A surface of small side chains and exposed backbone poses a particular problem of recognition: a partner must fit it closely and replace the hydrogen bonds it takes from water. The site here, on a cytochrome c from Gammaproteobacteria, combines short helices with loops rich in alanine, glycine and proline. All structures and binding effects described come from computation, not from experiment.

Target: MLYQSVKHHSIFSQATHLFLLLTGMMISSAALSASASTERSGGKIFNSFCVACHMHGVAGAPKLGSQADWLPRKEQGMPTLLKHAIEGLNAMPPKGMCSNCSENEIQAAIQFMLDNS

Starting minibinder, 79 residues: MQEVVRKFDEALMNGEEPEEALERLLRELERDGPKDSEDYREARRFLVVLLERIRAYERAQRAAKKGKGSPEEAKYFWI

Predicted starting complex, target first:
């Protein structure tokens, strides 16, 4: 009688452990997927908002692909460049006129220009 | 917003001066645009703000030539 009681509990315990492990893995996957899709890439932001001025050098804007324009700006560092872009500086309007851009999106657009200049 | 940026970019690719292109696009928007829409307000803001900024830049450049402006400011006018 003791052996049959132990076998019943053992079988129940194994099934419960397997069920809980499978459920936990599915929850983790869903969370990762939701987190991955919230912000636009630097290239997307550049092409949507920055391109008219930074491709053509409007009012002295540093041009994409010009090492000469960007080298002095690279020396200022990303924190300074980001501050200037967020607040605006002289001819550059705040956030390059992208009022719905997050600070991370603006930083990604700056990095895109640095990486291609 | 993206439509007005595209039109401005195209105007510059076609060789228009930035101030002239912005003035033309603003006239066209105010004449023909659907003035009740959020898209109109955003496009108008883009054109007006950028036009004001370009004119301020040109004033600063003229002042620098007369020795009134800072050469360092003109060098780093954009980020």
């Amino acid at each position: 009688m003791l052996y049959q009681s132990v076998k019943h509990h053992s079988i129940f315990s194994q099934a419960t452990h397997l069920f809980l492990l499978l459920t936990g893995m599915m929850i983790s996957s869903a969370a990762l997927s939701a987190s991955a899709s919230t912000e636009r890439s630097g290239g997307k932001i550049f092409n949507s908002f920055c391109v008219a001025c930074h491709m053509h050098g409007v009012a002295g804007a540093p041009k994409l692909g010009s090492q000469a324009d960007w080298l002095p700006r690279k020396e200022q560092g990303m924190p300074t460049l980001l501050k200037h872009a967020i607040e605006g500086l002289n001819a550059m309007p705040p956030k390059g006129m992208c009022s719905n851009c997050s600070e991370n999106e603006i930083q990604a657009a700056i990095q895109f220009m640095l990486d291609n200049s | 917003m993206q439509e007005v940026v595209r039109k401005f970019d195209e105007a510059l690719m076609n060789g228009e001066e930035p101030e002239e292109a912005l003035e033309r696009l603003l006239r066209e928007l105010e004449r023909d645009g659907p003035k009740d829409s959020e898209d109109y307000r955003e496009a108008r803001r883009f054109l007006v703000v950028l036009l004001e900024r370009i004119r301020a830049y040109e004033r600063a450049q003229r002042a620098a030539k007369k020795g009134k402006g800072s050469p360092e400011e003109a060098k780093y006018f954009w980020i």

The binder's first helix lies against target S48, A52 and H56, its third helix crosses target C53, P93 and M97, and its tail reaches toward target W70 and M92. Each design mutates the binder and is compared with the parent sequence, the best so far.

Y76N probably makes no difference to predicted binding. The tail tyrosine rests on target P72, whereas asparagine only grazes target R73, L89 and N90. The ring's contact appears dispensable, and the parent sequence stays.

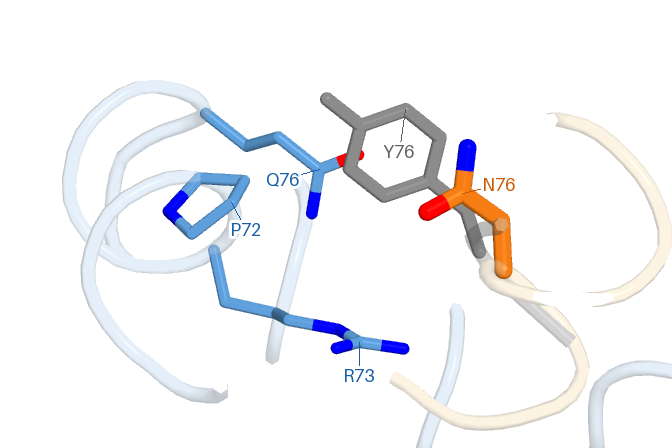
Y76N near target P72, R73 and Q76, with the old side chain gray, the new one orange and target residues blue. Here and below, any dashes link polar atoms that lie close in one sampled model; the text counts only contacts that most of the models share.

With D9E/R45E applied, predicted binding is reduced. In the parent sequence, D9 in the first helix touches target A52 and hydrogen-bonds to H56, while R45 in the third lies against target M97. The variant has no reliable pose, so neither glutamate can be singled out, and both are dropped.

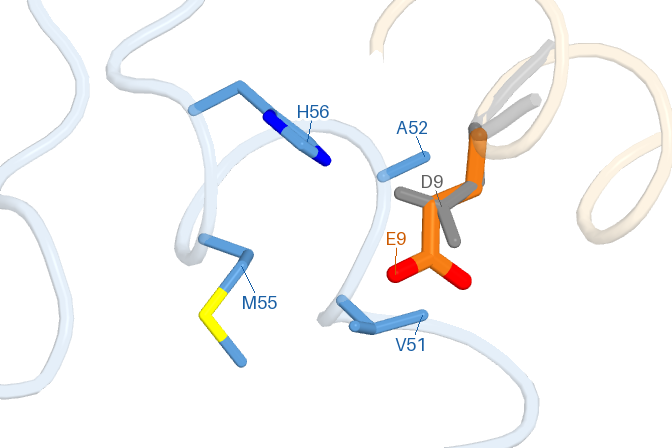
D9E beside target V51, A52, M55 and H56.

For W78T, the computed verdict is beneficial. The tail tryptophan spreads across target C53, A59 to P62 and A91 to P93, and hydrogen-bonds to the backbone of V58 and A59. Threonine touches just target A61 and M92, keeping the main-chain bond to R73. Lost contacts do not explain a gain, though a smaller residue may sit between these loops with less strain. W78T enters the parent sequence.

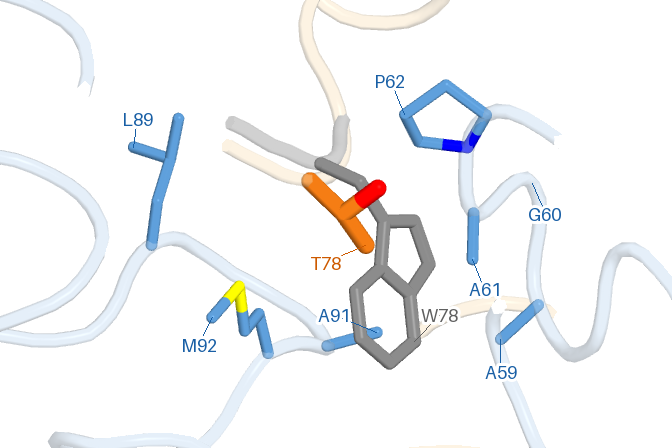
W78T among target A59 to P62, L89, A91 and M92.

If D9V/I54V is made, predicted binding is far better. V9 gives up aspartate's bond to target H56 and its contact with A52, but stays against V51. In the third helix, V54 only brushes the target V58 that isoleucine pressed on. Meanwhile, binder F8 gains target V58 and binder F46 gains target A52. Removing a charge and trimming a side chain may let the helices settle onto this nonpolar patch, although the credit cannot be divided. Both mutations are kept.

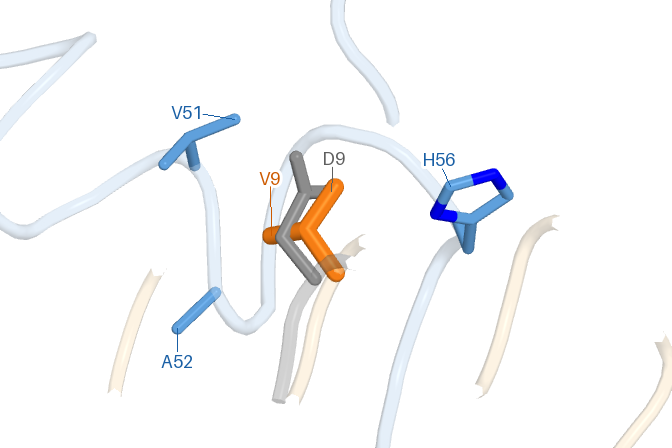
D9V beside target V51, A52 and H56.

M1Y seems, in the prediction, to hurt binding severely. The terminal methionine only skims target F49 and M97, and with tyrosine the complex has no dependable pose. A rigid ring may fit less readily than a flexible chain, but such light contacts hardly explain the loss. M1 stays.

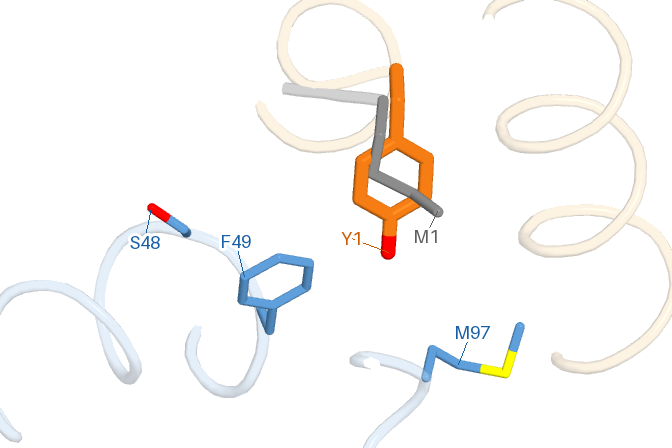
M1Y near target S48, F49 and M97.

With R53Q installed, the design is expected to be a far inferior binder. From the third helix, arginine lies along target A91 and P93 and hydrogen-bonds to the backbone of N90 and M92. Glutamine keeps only A91, and binder R45 also leaves target M97. Arginine's reach and hydrogen-bond donors probably suit the loop's exposed carbonyls, so it is retained.

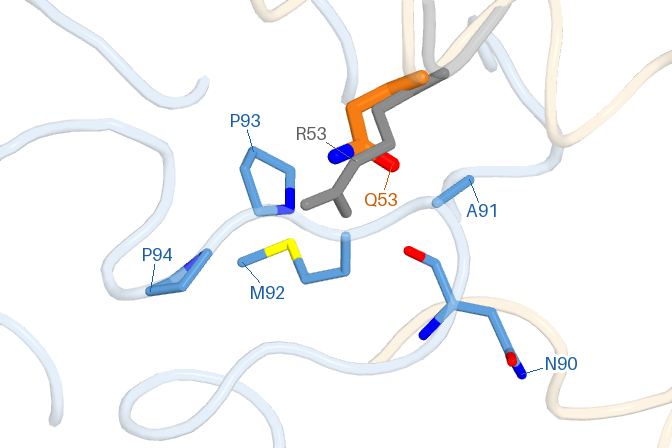
R53Q beside the target loop from N90 to P94.

M1F/Y57S probably impairs binding greatly, by the prediction. It replaces the lightly engaged methionine and removes a third-helix ring that covers target A59 and G60. Such small residues offer a natural seat for a flat aromatic face, but no trustworthy pose emerges and either mutation could be responsible. Neither is kept.

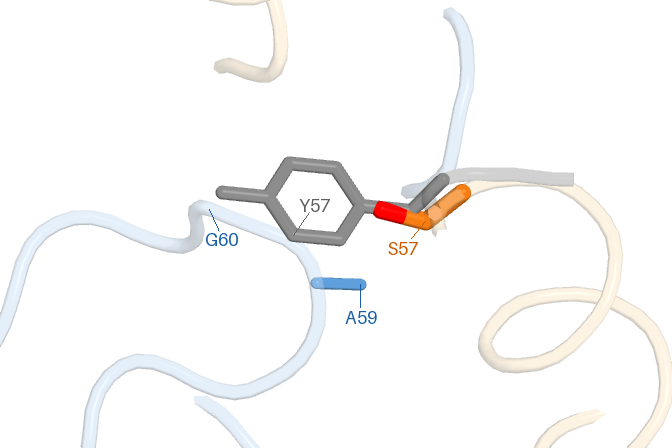
Y57S beside target A59 and G60.

With V9E applied, modelled binding is reduced. Valine sits against target V51, whereas glutamate makes only glancing contact with V51, M55 and H56, and binder R45 loses target M97. A carboxylate is presumably costly to strip of water on this largely nonpolar patch, consistent with both earlier changes here. V9 stays.

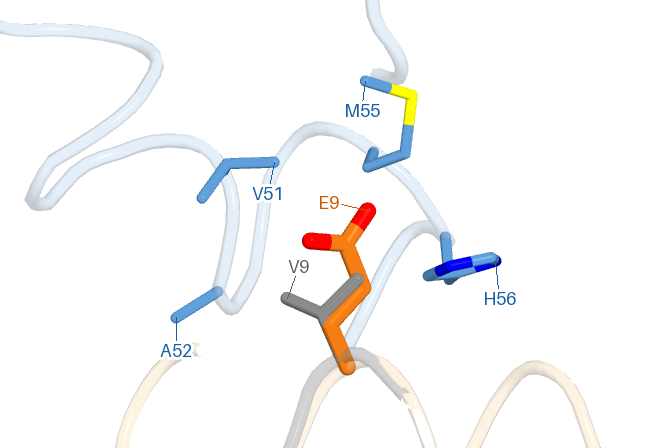
V9E beside target V51, A52, M55 and H56.

For L12Y/Y76I, the computed verdict is strongly detrimental. L12 in the first helix rests on target H56, while Y76 now scarcely reaches target N90. Crowding by the larger residue at 12 is plausible, but without a credible pose the isoleucine cannot be excluded. The parent sequence stands.

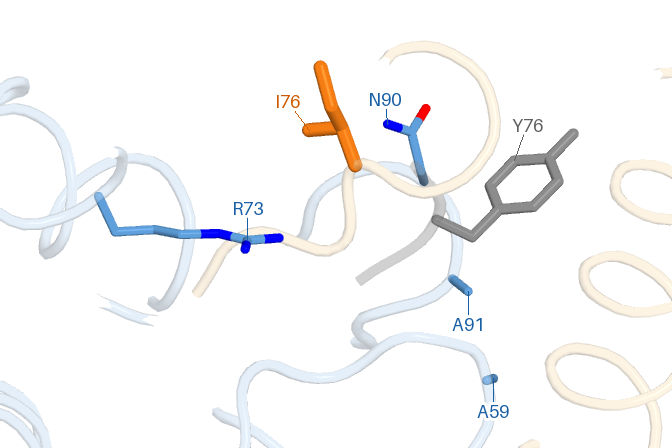
Y76I near target A59, R73, N90 and A91, with the variant laid onto the earlier design's pose.

If F8V/Y76N is made, predicted binding is far poorer. F8 spans target A52 and V58 from the first helix, while valine just reaches A52. Position 76 stays marginal, near target L89 and N90. Since Y76N was neutral in the starting design, loss of the ring's nonpolar cover is the likelier cause. The pair is discarded.

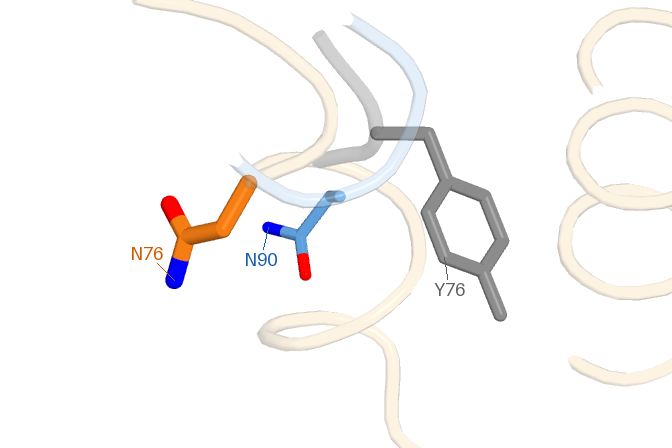
Y76N near target N90, with the old binder laid onto the new pose.

F46W/T78D seems to hurt predicted binding. Tryptophan keeps the third-helix phenylalanine's contacts with target A52 and M97. Aspartate loses even threonine's faint touch on target R73 and L89, and binder R45 leaves target M97. Either added bulk or an unpartnered charge could be the cost, and neither mutation is kept.

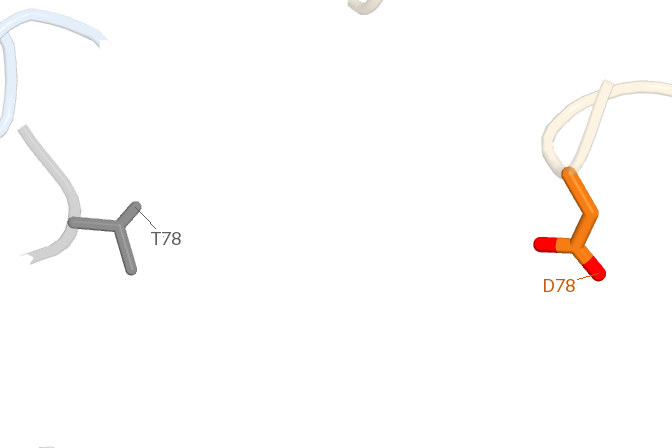
T78D with the old binder laid onto the new pose, and no target residue close enough to draw.

With M1I/F8N installed, the design is predicted to be a far inferior binder, with no reliable pose. A polar amide replaces the ring over target A52 and V58, and isoleucine replaces the methionine near target F49. Both positions have figured in large losses, so the blame is unresolved. The parent sequence is unchanged.

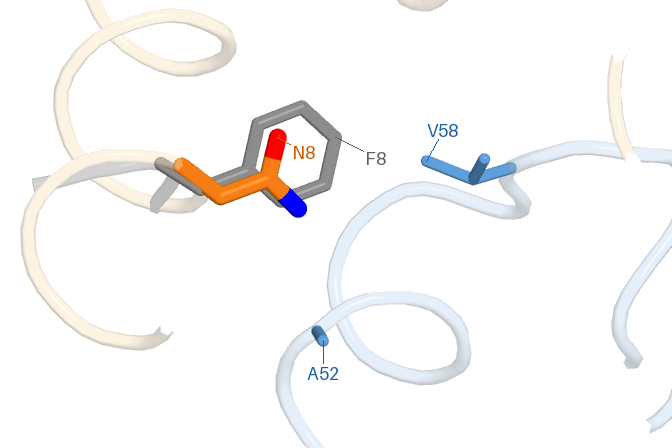
F8N beside target A52 and V58.

F77W probably leaves predicted binding unchanged. In the tail, phenylalanine touches target A91; tryptophan adds N90 and a main-chain hydrogen bond with A91. The extra contact brings no evident benefit, and F77 stays.

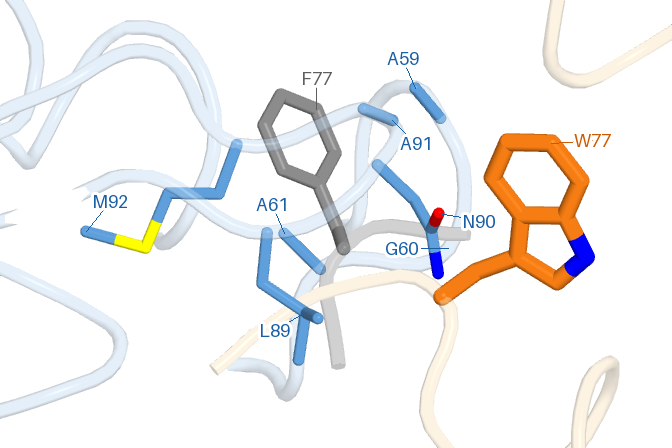
F77W near target A59 to A61 and L89 to M92.

With M13R applied, modelled binding is maintained. Both side chains only brush target H56 from the first helix, suggesting a rim position where a charge can remain in water. The mutation is not adopted.

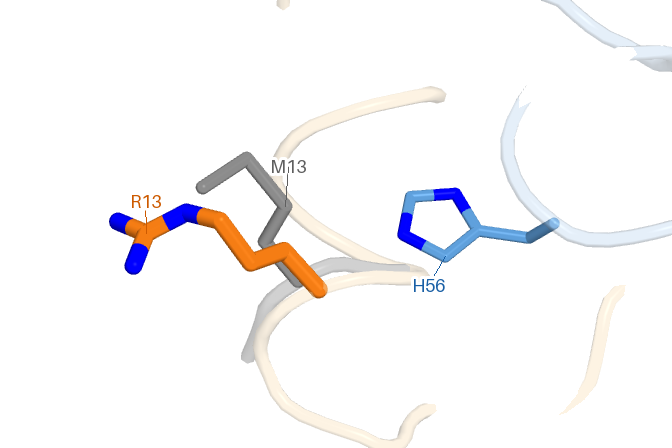
M13R near target H56.

For L12V/M13G, the computed verdict is beneficial. V12 keeps leucine's contact with target H56 and adds V58, while G13 remains marginal. Binder V9 gains target M55 and a main-chain bond to H56. Smaller residues may let the first helix approach more closely, though neither mutation is isolated. Binder R45 loses target M97 here too, so that contact appears inessential. Both mutations join the parent sequence.

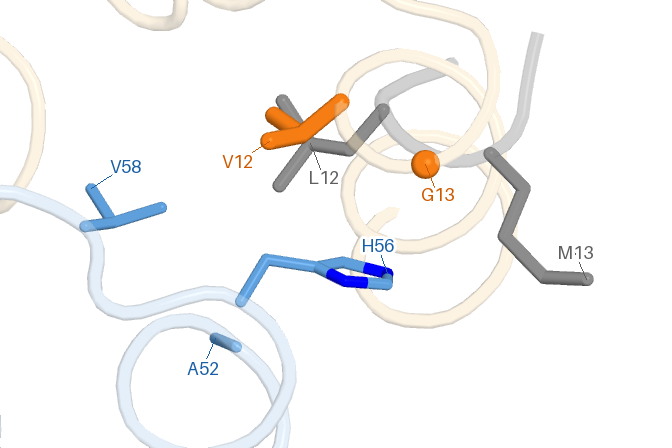
L12V/M13G near target A52, H56 and V58.

If Y76N/F77Y is made, predicted binding is comparable. N76 trades contact with target P72 and R73 for a main-chain bond to N90. Y77 loses side-chain contact with target A91 but keeps N90 and the backbone bond to A91, which needs no particular ring. The parent sequence stays.

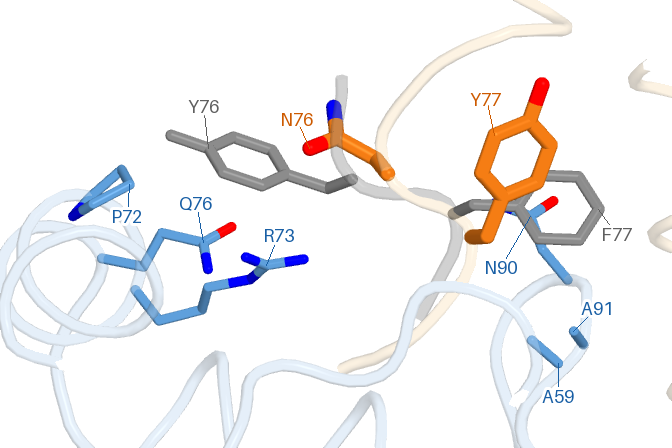
Y76N/F77Y near target A59, P72, R73, Q76, N90 and A91.

V49A seems to hurt computed binding. Valine in the third helix presses on target M97, which alanine hardly reaches. Binder L50 picks up M97, but binder R53 loses its bond to the backbone of target M92. Valine may both cover the methionine and hold the helix in position for the arginine, and it is retained.

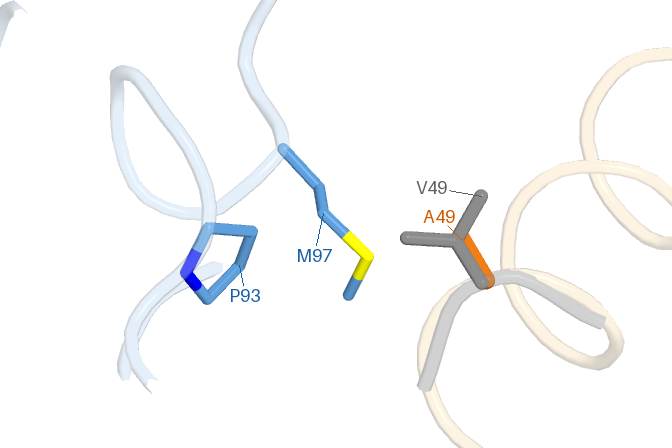
V49A beside target P93 and M97.

With V5I/Y76N installed, the design is expected to be an equivalent binder. In the first helix, I5 settles on target A52, where valine only skimmed S48, V51 and A52. N76 gives up target P72 and R73 and lies loosely by N90. Both effects may be small, or they may cancel, and neither mutation is kept.

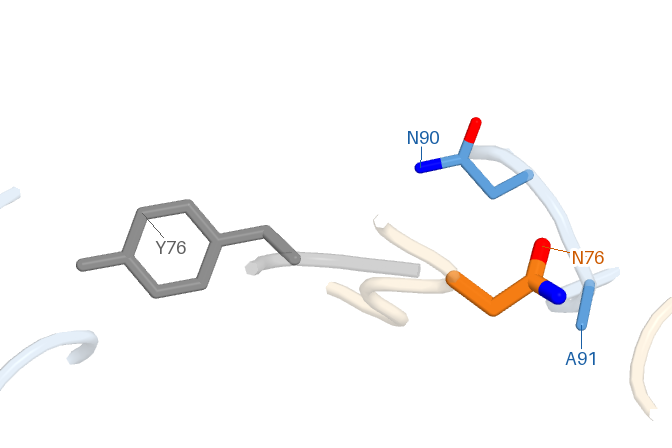
Y76N near target N90 and A91, with the old binder laid onto the new pose.

The best design carries D9V/L12V/M13G/I54V/W78T. It is predicted to bind far better than the starting sequence, with a confidently modelled interface.

Final sequence: MQEVVRKFVEAVGNGEEPEEALERLLRELERDGPKDSEDYREARRFLVVLLERVRAYERAQRAAKKGKGSPEEAKYFTI

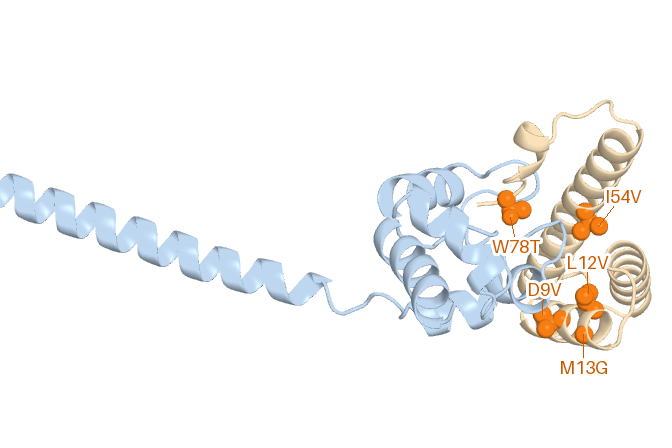
The final complex, with the target pale blue, the binder pale orange and side chains that differ from the start as orange spheres.

The predictions favor close nonpolar packing on target V51, A52, M55, H56 and V58, supplied by an aromatic F8 and compact valines at binder 9 and 12. On the third helix, they favor valine at 49 against target M97 and arginine at 53 to bond with the backbone of target N90 and M92. Binder F46 and Y57 cover target A52, M97, A59 and G60, though neither is tested alone, and the small residues at 13 and 54 arrive only in pairs.

In the tail, threonine is preferred to tryptophan at 78, where it finally bonds to the backbone of target G60. Binder I79, never varied, nestles among target P62, W70, L81, M92 and I110. Position 76 tolerates asparagine and 77 other aromatic rings, without predicted gain. The changes to avoid are glutamate at 9, shorter side chains at 49 and 53, tyrosine in place of M1 and, on evidence from paired mutations, loss of the ring at 8.